Side-chain replacements in a minibinder against a protein arginine phosphatase

The surface covered by the binder was made almost entirely of loops, on a low molecular weight protein arginine phosphatase from Bacillota. The binder was a helical protein of 63 residues. All structures and binding effects described here came from computational prediction, and none from an experiment.

Target sequence: MVKKKVIFVCTGNTCRSSMAQALAENILQQMDTSELEIEIASAGTTALPGMPAAENAIKVLSSMGIDLKGHSASLLTPEDVQSADLILTMTGMHRRQVRSMVPGCENKIFTLAEYARVGADVPDPIGGPEETYRACAREMQTMVKQALQEFLYREKKDKPD

Starting binder sequence: QMNKEETIKHFFLAIDYYIERFSKFGVIKKAEKLKKLKKKALDNPAPENFEEYYKELSKILRQ

Here is the predicted structure of the unmutated complex.
Amino acid sequence: MVKKKVIFVCTGNTCRSSMAQALAENILQQMDTSELEIEIASAGTTALPGMPAAENAIKVLSSMGIDLKGHSASLLTPEDVQSADLILTMTGMHRRQVRSMVPGCENKIFTLAEYARVGADVPDPIGGPEETYRACAREMQTMVKQALQEFLYREKKDKPD
Amino acid sequence: QMNKEETIKHFFLAIDYYIERFSKFGVIKKAEKLKKLKKKALDNPAPENFEEYYKELSKILRQ
């Protein structure tokens, strides 16, 4: 088994990246990962460690059959960036922030939309109504699926003979 | 890895983020509580106070 780590990044790690992580874990259950063992994590550039996911994020994902109640926010560290195989940020601003944390890691740091080749930067739903979170989750579900497919494709091509 | 200076900087980045978000969406009670906490921190910025300020911040956000 080849171990790989993908980290989703937003600001607070209670809305966008927490939902993206849970969506990714759910989608991976339905994919052929071959001999890859993929760890999904999430973090925030300005997270308060230990914060639960936002109530509306929990409600929206619950309606999709995904349990987010166990989520605990994590602050993104330079060590996280160095250890990850792929970092997927919600926006271009986040990508800039993460790239500045660890120079030399630029090649594994992308926005979710950029890596997925569909969609756009994911707007911040925090403070908004449940409908805003639901729209966010739907858009991310599409992008996360495409991003995981792209990641698996690239990893299969890069395997040594 | 946060030393005392980084902790203070991170606190202000975090509280400013949430003030902006809750103000934008009209979540007035939380935004006002956060503004009061920010003023308290600016008025009393000794580094040893920031562990408590973080706890207060987290408490407001959990409401």

On one side of the site lay the target's D124, I126, G127 and G128, with T11 nearby. The binder's first helix faced this region with Y17, Y18, R21, F22 and F25, and the loop residue V27 also reached it. On the other side, the target's largely nonpolar L48, M51 and P52 met Y54, L57, L61 and R62 of the binder's third helix. The binder's H10 packed against the target's T46 and L75 and hydrogen-bonded to the backbone of A47. Each variant was made from the incumbent, the best design up to that point, and compared with it. All replacements were in the binder.

1. M2->F was predicted to weaken binding. Methionine, in the loop at the start of the binder, lay against the target's L75, and so did phenylalanine. The contacts therefore did not explain the loss, although a rigid ring may adapt to this spot less easily than a flexible, unbranched chain. The starting design remained the incumbent.

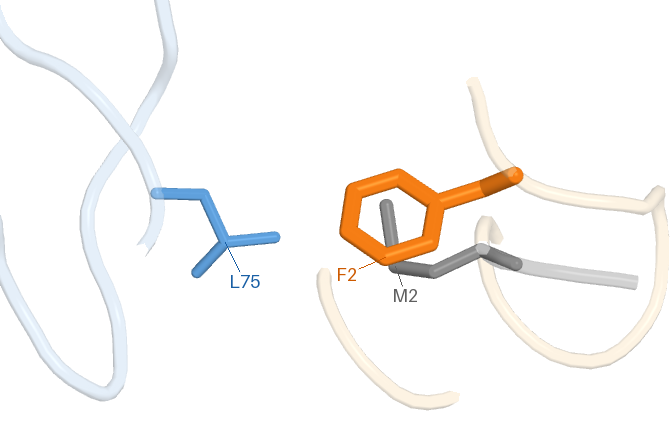
M2->F beside the target's L75, with the old side chain gray, the new one orange and target residues blue, as in all the close-ups. Throughout, dashed lines are the polar contacts of just the one model drawn; the discussion ignores those that don't recur across predictions.

2. With R21->H, in the first helix, predicted binding was reduced. Arginine had formed a salt bridge with the target's D124 and a hydrogen bond to its backbone. Histidine still packed against D124 and I126 but made neither polar interaction. Giving up those bonds with nothing in return was a plausible cause, and the replacement was dropped.

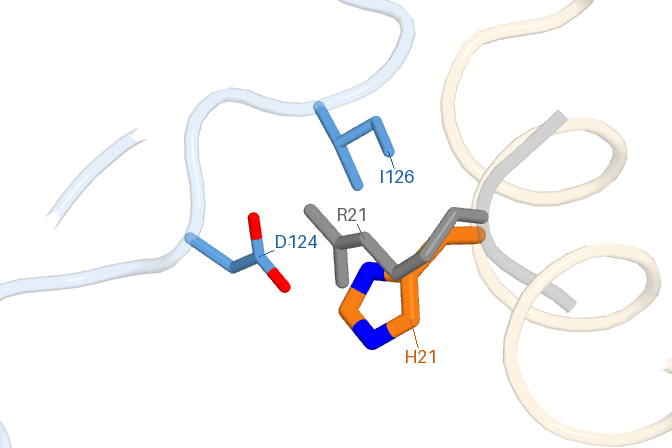
R21->H with the target's D124 and I126.

3. F22->K was predicted to destabilize the complex severely. The phenylalanine, also in the first helix, had rested on the target's G127. Glycine has no side chain, so it leaves a patch of backbone that a flat ring can cover closely. The lysine variant could not be placed reliably on the target, so its contacts were unknown, but a flexible, charged chain was probably a poor substitute for that ring. F22 was retained.

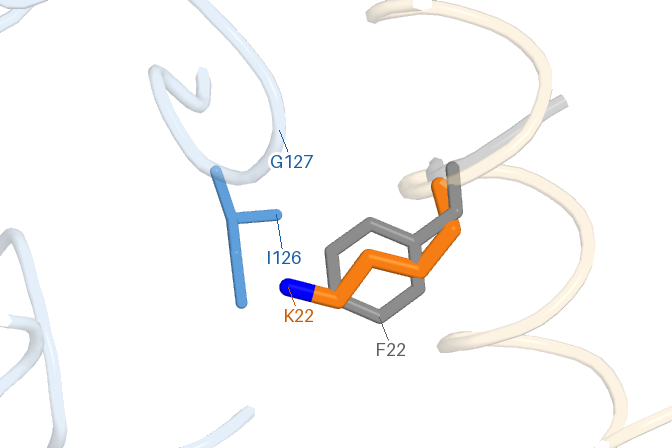
F22->K, with the variant laid onto the earlier design's pose, near the target's I126 and G127.

4. Y17->A and Y18->E, made together in the first helix, came out behind in the prediction. Y17 had packed against the target's T11 and D124 and hydrogen-bonded to D124, while Y18 had lain against I126. Again no dependable binding arrangement emerged. The pair removed both rings and introduced a negative charge where a nonpolar contact had been. Either replacement could have done the damage, and neither was kept.

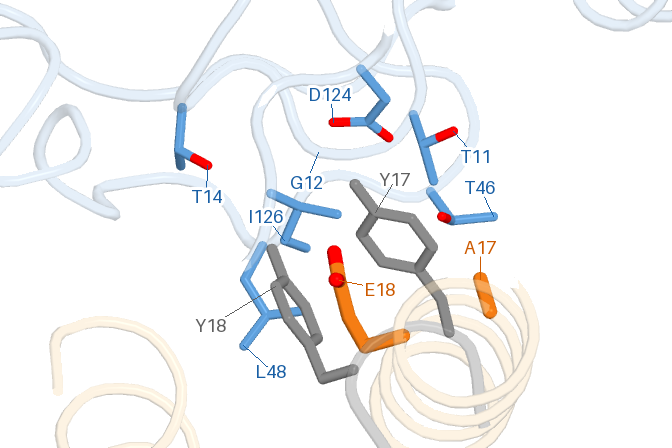
Y17->A and Y18->E with the target's T11, G12, T14, T46, L48, D124 and I126.

5. R21->Q was predicted to strengthen binding. Like histidine, glutamine gave up arginine's bonds to the target's D124 while still packing against D124 and I126. Unlike histidine, it formed a hydrogen bond to the backbone of I126. Together, the three residues suggested that this position benefited from a hydrogen bond to the loop's backbone and did not require a positive charge. A neutral amide is also generally less costly to pull out of water than a charged group. This variant became the incumbent.

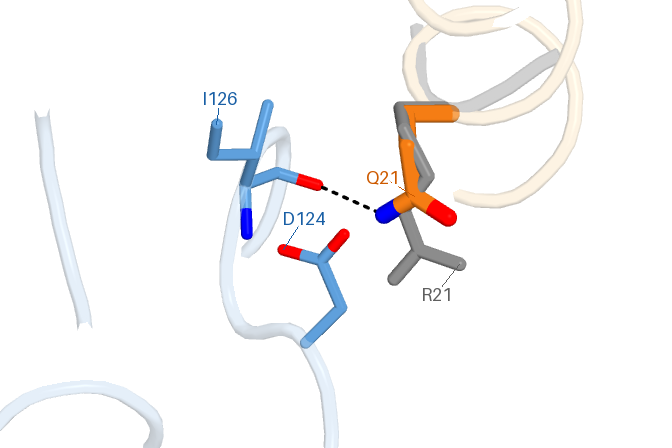
R21->Q with the target's D124 and I126.

6. Predicted binding was much weaker after M2->I. Isoleucine kept the contact with the target's L75, but the binder's H10 lost its hydrogen bond to the backbone of A47. Elsewhere, the binder's Y17 gained a hydrogen bond to the target's R16. Since H10 also lay against L75, a branched neighbor may have disturbed its seating. Both substitutes for methionine had been nonpolar, so shape seemed to matter here as well as hydrophobicity. M2 stayed.

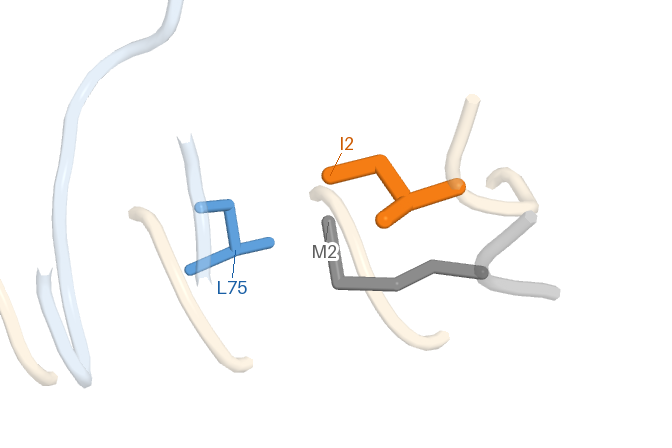
M2->I beside the target's L75.

7. F25->Q was predicted to weaken binding. Late in the first helix, the phenylalanine had covered the target's I126, G127, G128 and P129, whereas glutamine only grazed the loop. The binder's Y17 and Q21 also stopped packing against D124, and Q21 lost its hydrogen bond to the backbone of I126, although the bond from Y17 to the target's R16 appeared again. The ring probably helped hold this whole stretch of helix against the loop, and it was retained.

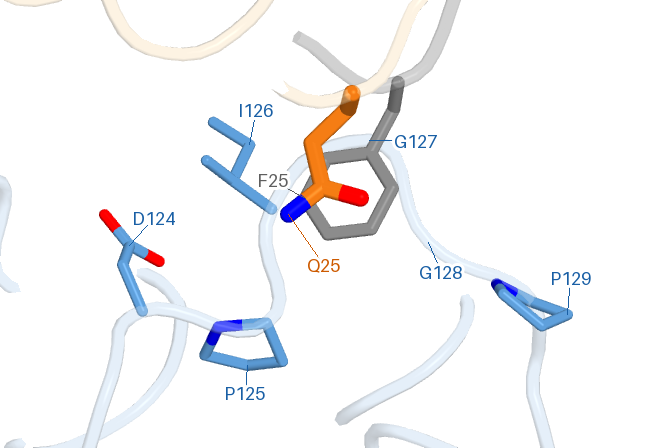
F25->Q with the target's loop from D124 to P129.

8. S58->A, in the third helix, came out behind the incumbent in the prediction. Serine made only marginal contact with the target's L48 and M51, and alanine did the same. The bond from the binder's Y17 to the target's R16 turned up once more, again in a losing variant, a reminder that an extra hydrogen bond need not mean a better design. These contacts gave no clear reason for the decline, and the incumbent stood.

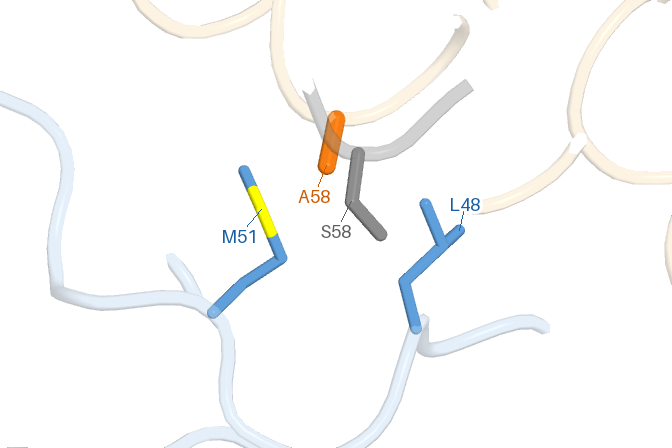
S58->A near the target's L48 and M51.

9. With S58->K, predicted binding was improved. Lysine packed against the target's L48 and M51, which serine and alanine had scarcely reached, and hydrogen-bonded to the backbone of P49. Lysine is a long hydrocarbon chain ending in an amino group, so its stem can lie along nonpolar residues while its tip donates a hydrogen bond to a backbone carbonyl. That combination of reach and chemistry probably accounted for the gain. The new incumbent carried Q21 and K58.

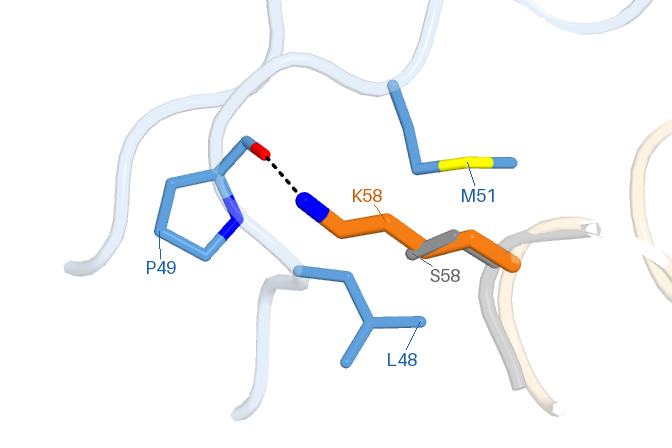
S58->K with the target's L48, P49 and M51.

10. E51->D left predicted binding essentially unchanged. The replacement shortened an acidic side chain in the third helix and preserved its charge. Neither residue made lasting contact with the target, so there was little at the interface to gain or lose. It was not adopted.

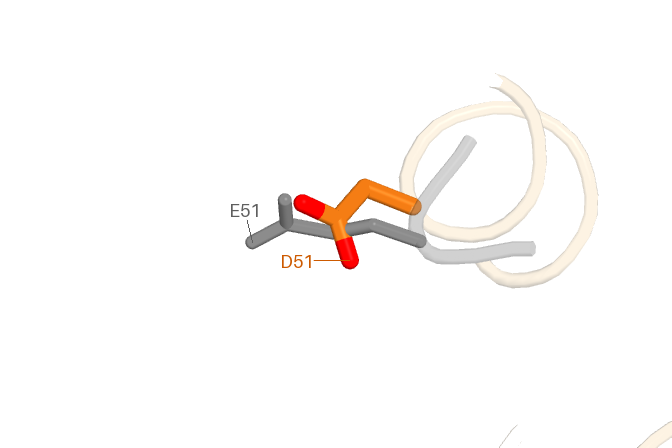
E51->D, with no target residue close enough to be drawn.

11. F12->L and R62->L together were predicted to stabilize the complex. Position 12, in the first helix, had no persistent target contact with either side chain. Near the end of the third helix, R62 by now only brushed the target's M51 and P52, and leucine packed against both. A compact hydrocarbon side chain suits methionine and proline, which made L62 the more obvious explanation. However, neither replacement was tried alone, and L12 could have acted through the binder's own fold. Both passed into the new incumbent.

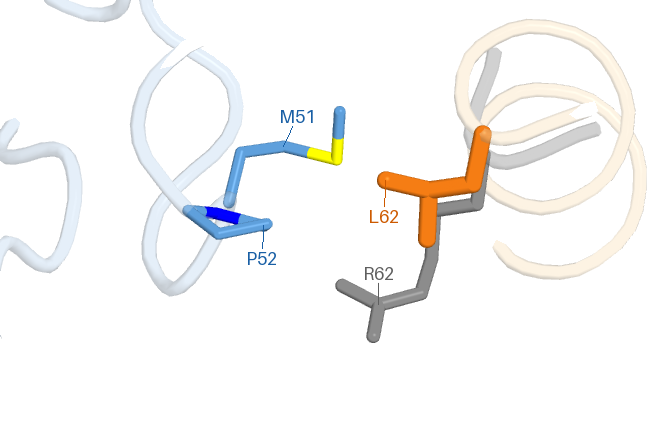
R62->L with the target's M51 and P52.

12. Predicted binding was about the same with F22->Y. In the incumbent, phenylalanine lay against the target's I126 and G127, while tyrosine kept only the contact with G127. Set beside the large loss with lysine, this suggested that the important feature was an aromatic ring over the glycine, with an added hydroxyl tolerated. The incumbent kept F22.

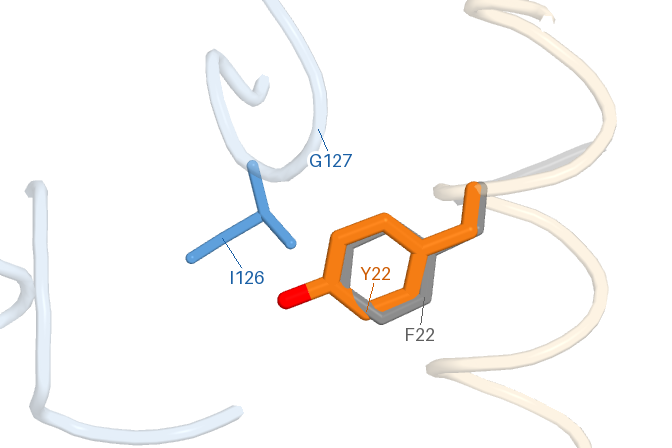
F22->Y with the target's I126 and G127.

13. K39->Q made no appreciable difference to predicted binding. This position lay in the second helix, and neither lysine nor glutamine engaged the target consistently. Removing a positive charge here appeared to matter little, and the incumbent was unchanged.

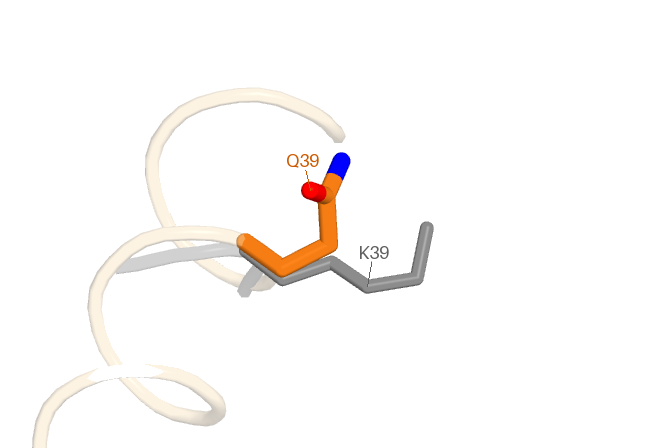
K39->Q, with no target residue near enough to appear.

14. F22->Y combined with K59->E came out level with the incumbent in the prediction. As before, tyrosine rested on the target's G127 and gave up the contact with I126. Position 59 made no sustained target contact with either charge, despite being next to the binder's K58. Adjacent residues in a helix point about a hundred degrees apart, so they can have very different roles. Since Y22 alone had been neutral, the charge reversal seemed to be neutral too. Neither was carried forward.

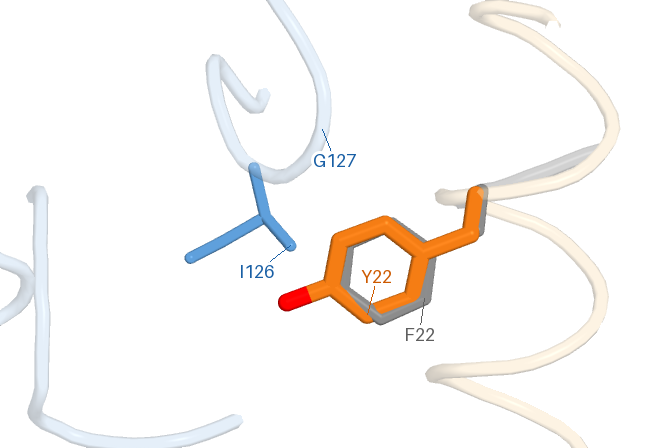
F22->Y beside the target's I126 and G127.

15. After Q1->N, predicted binding was much as before. The binder's first residue lay in a loop and had no regular contact with the target, either as glutamine or as the shorter asparagine. Q1 was left in place.

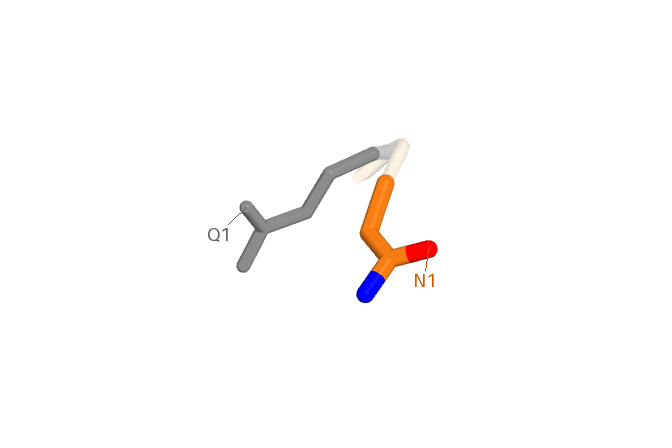
Q1->N, with no target residue within drawing range.

16. K35->M was predicted to have little effect on binding. It exchanged a charged side chain in the second helix for a nonpolar one, but neither settled against the target. Added hydrophobicity evidently offered nothing without a target surface to cover, and the variant was set aside.

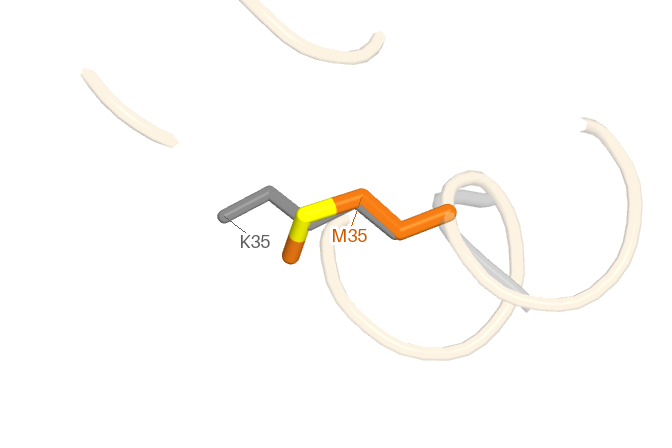
K35->M, with no target residue close enough to be shown.

17. Y53->L neither strengthened nor weakened predicted binding to any clear degree. Although the neighboring Y54 of the third helix packed against the target's L48, position 53 had no stable target contact as tyrosine or leucine. This ring appeared dispensable for the interface, but removing it brought no advantage, so Y53 stayed.

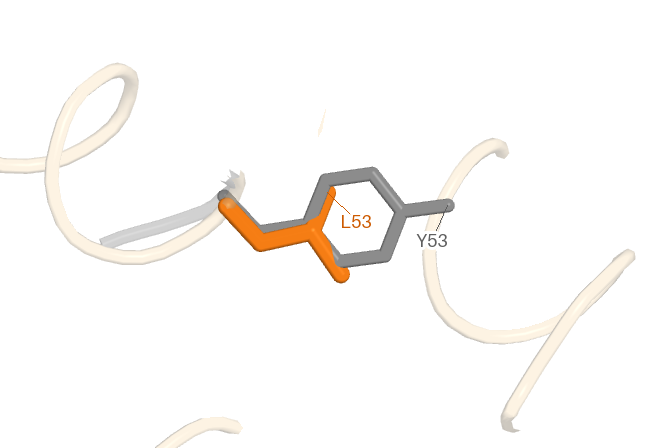
Y53->L, with no target residue near enough to be drawn.

18. With Y17->M, predicted binding was weaker. Tyrosine had packed against the target's T11, D124 and I126 and hydrogen-bonded to D124. Methionine kept the contacts with T11 and I126 but lost D124 altogether. The binder's Q21 picked up a hydrogen bond to the backbone of D124, which apparently did not compensate. This single replacement suggested that tyrosine suited the position by offering both a ring for packing and a hydroxyl for the aspartate. It was also consistent with the earlier loss when alanine was placed here alongside E18. Y17 was retained.

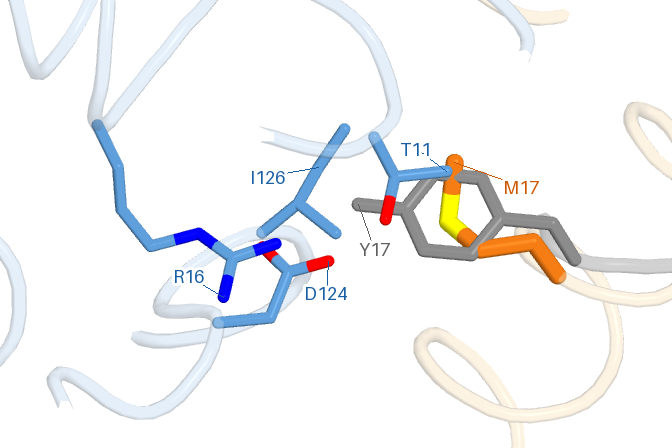
Y17->M with the target's T11, R16, D124 and I126.

The best design overall was the incumbent established by variant 11, carrying F12->L, R21->Q, S58->K and R62->L. It came out far ahead of the starting design in the prediction, and its interface was modelled with confidence.

Final binder sequence: QMNKEETIKHFLLAIDYYIEQFSKFGVIKKAEKLKKLKKKALDNPAPENFEEYYKELKKILLQ

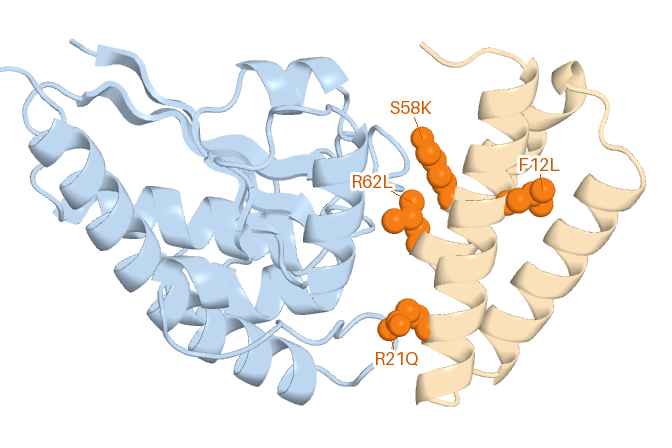
The whole final complex, with the target pale blue, the binder pale orange and the side chains that differ from the start as orange spheres.

Along the target's loop from D124 to G128, the predictions favored aromatic cover with well-placed neutral hydrogen bonds. In the binder, that meant tyrosine at 17 to reach D124, glutamine at 21 to bond to the backbone of I126, phenylalanine or tyrosine at 22 over G127, and phenylalanine at 25 across I126 and the glycines. The binder's Y18 and V27 completed this patch, though neither was tested alone.

On the target's L48, M51 and P52, the predictions favored side chains long enough to make nonpolar contact. Lysine at binder position 58 did so while also bonding to the backbone of P49, and leucine fitted at 62, with the caveat that it arrived together with L12. The binder's A14, Y54, L57 and L61 supplied further packing, and H10 tied the first helix to the target's T46, A47 and L75. None of those was varied, so their importance rested on contacts alone.

The predictions argued against phenylalanine or isoleucine in place of the binder's M2, methionine at 17, histidine at 21, lysine at 22, glutamine at 25 and a small side chain at 58. The replacements tried away from the interface, at 1, 35, 39, 51, 53 and 59, made little difference. What the predictions favored most was keeping the rings on the glycine-containing loop while extending packing and backbone hydrogen bonds at positions that already faced the target.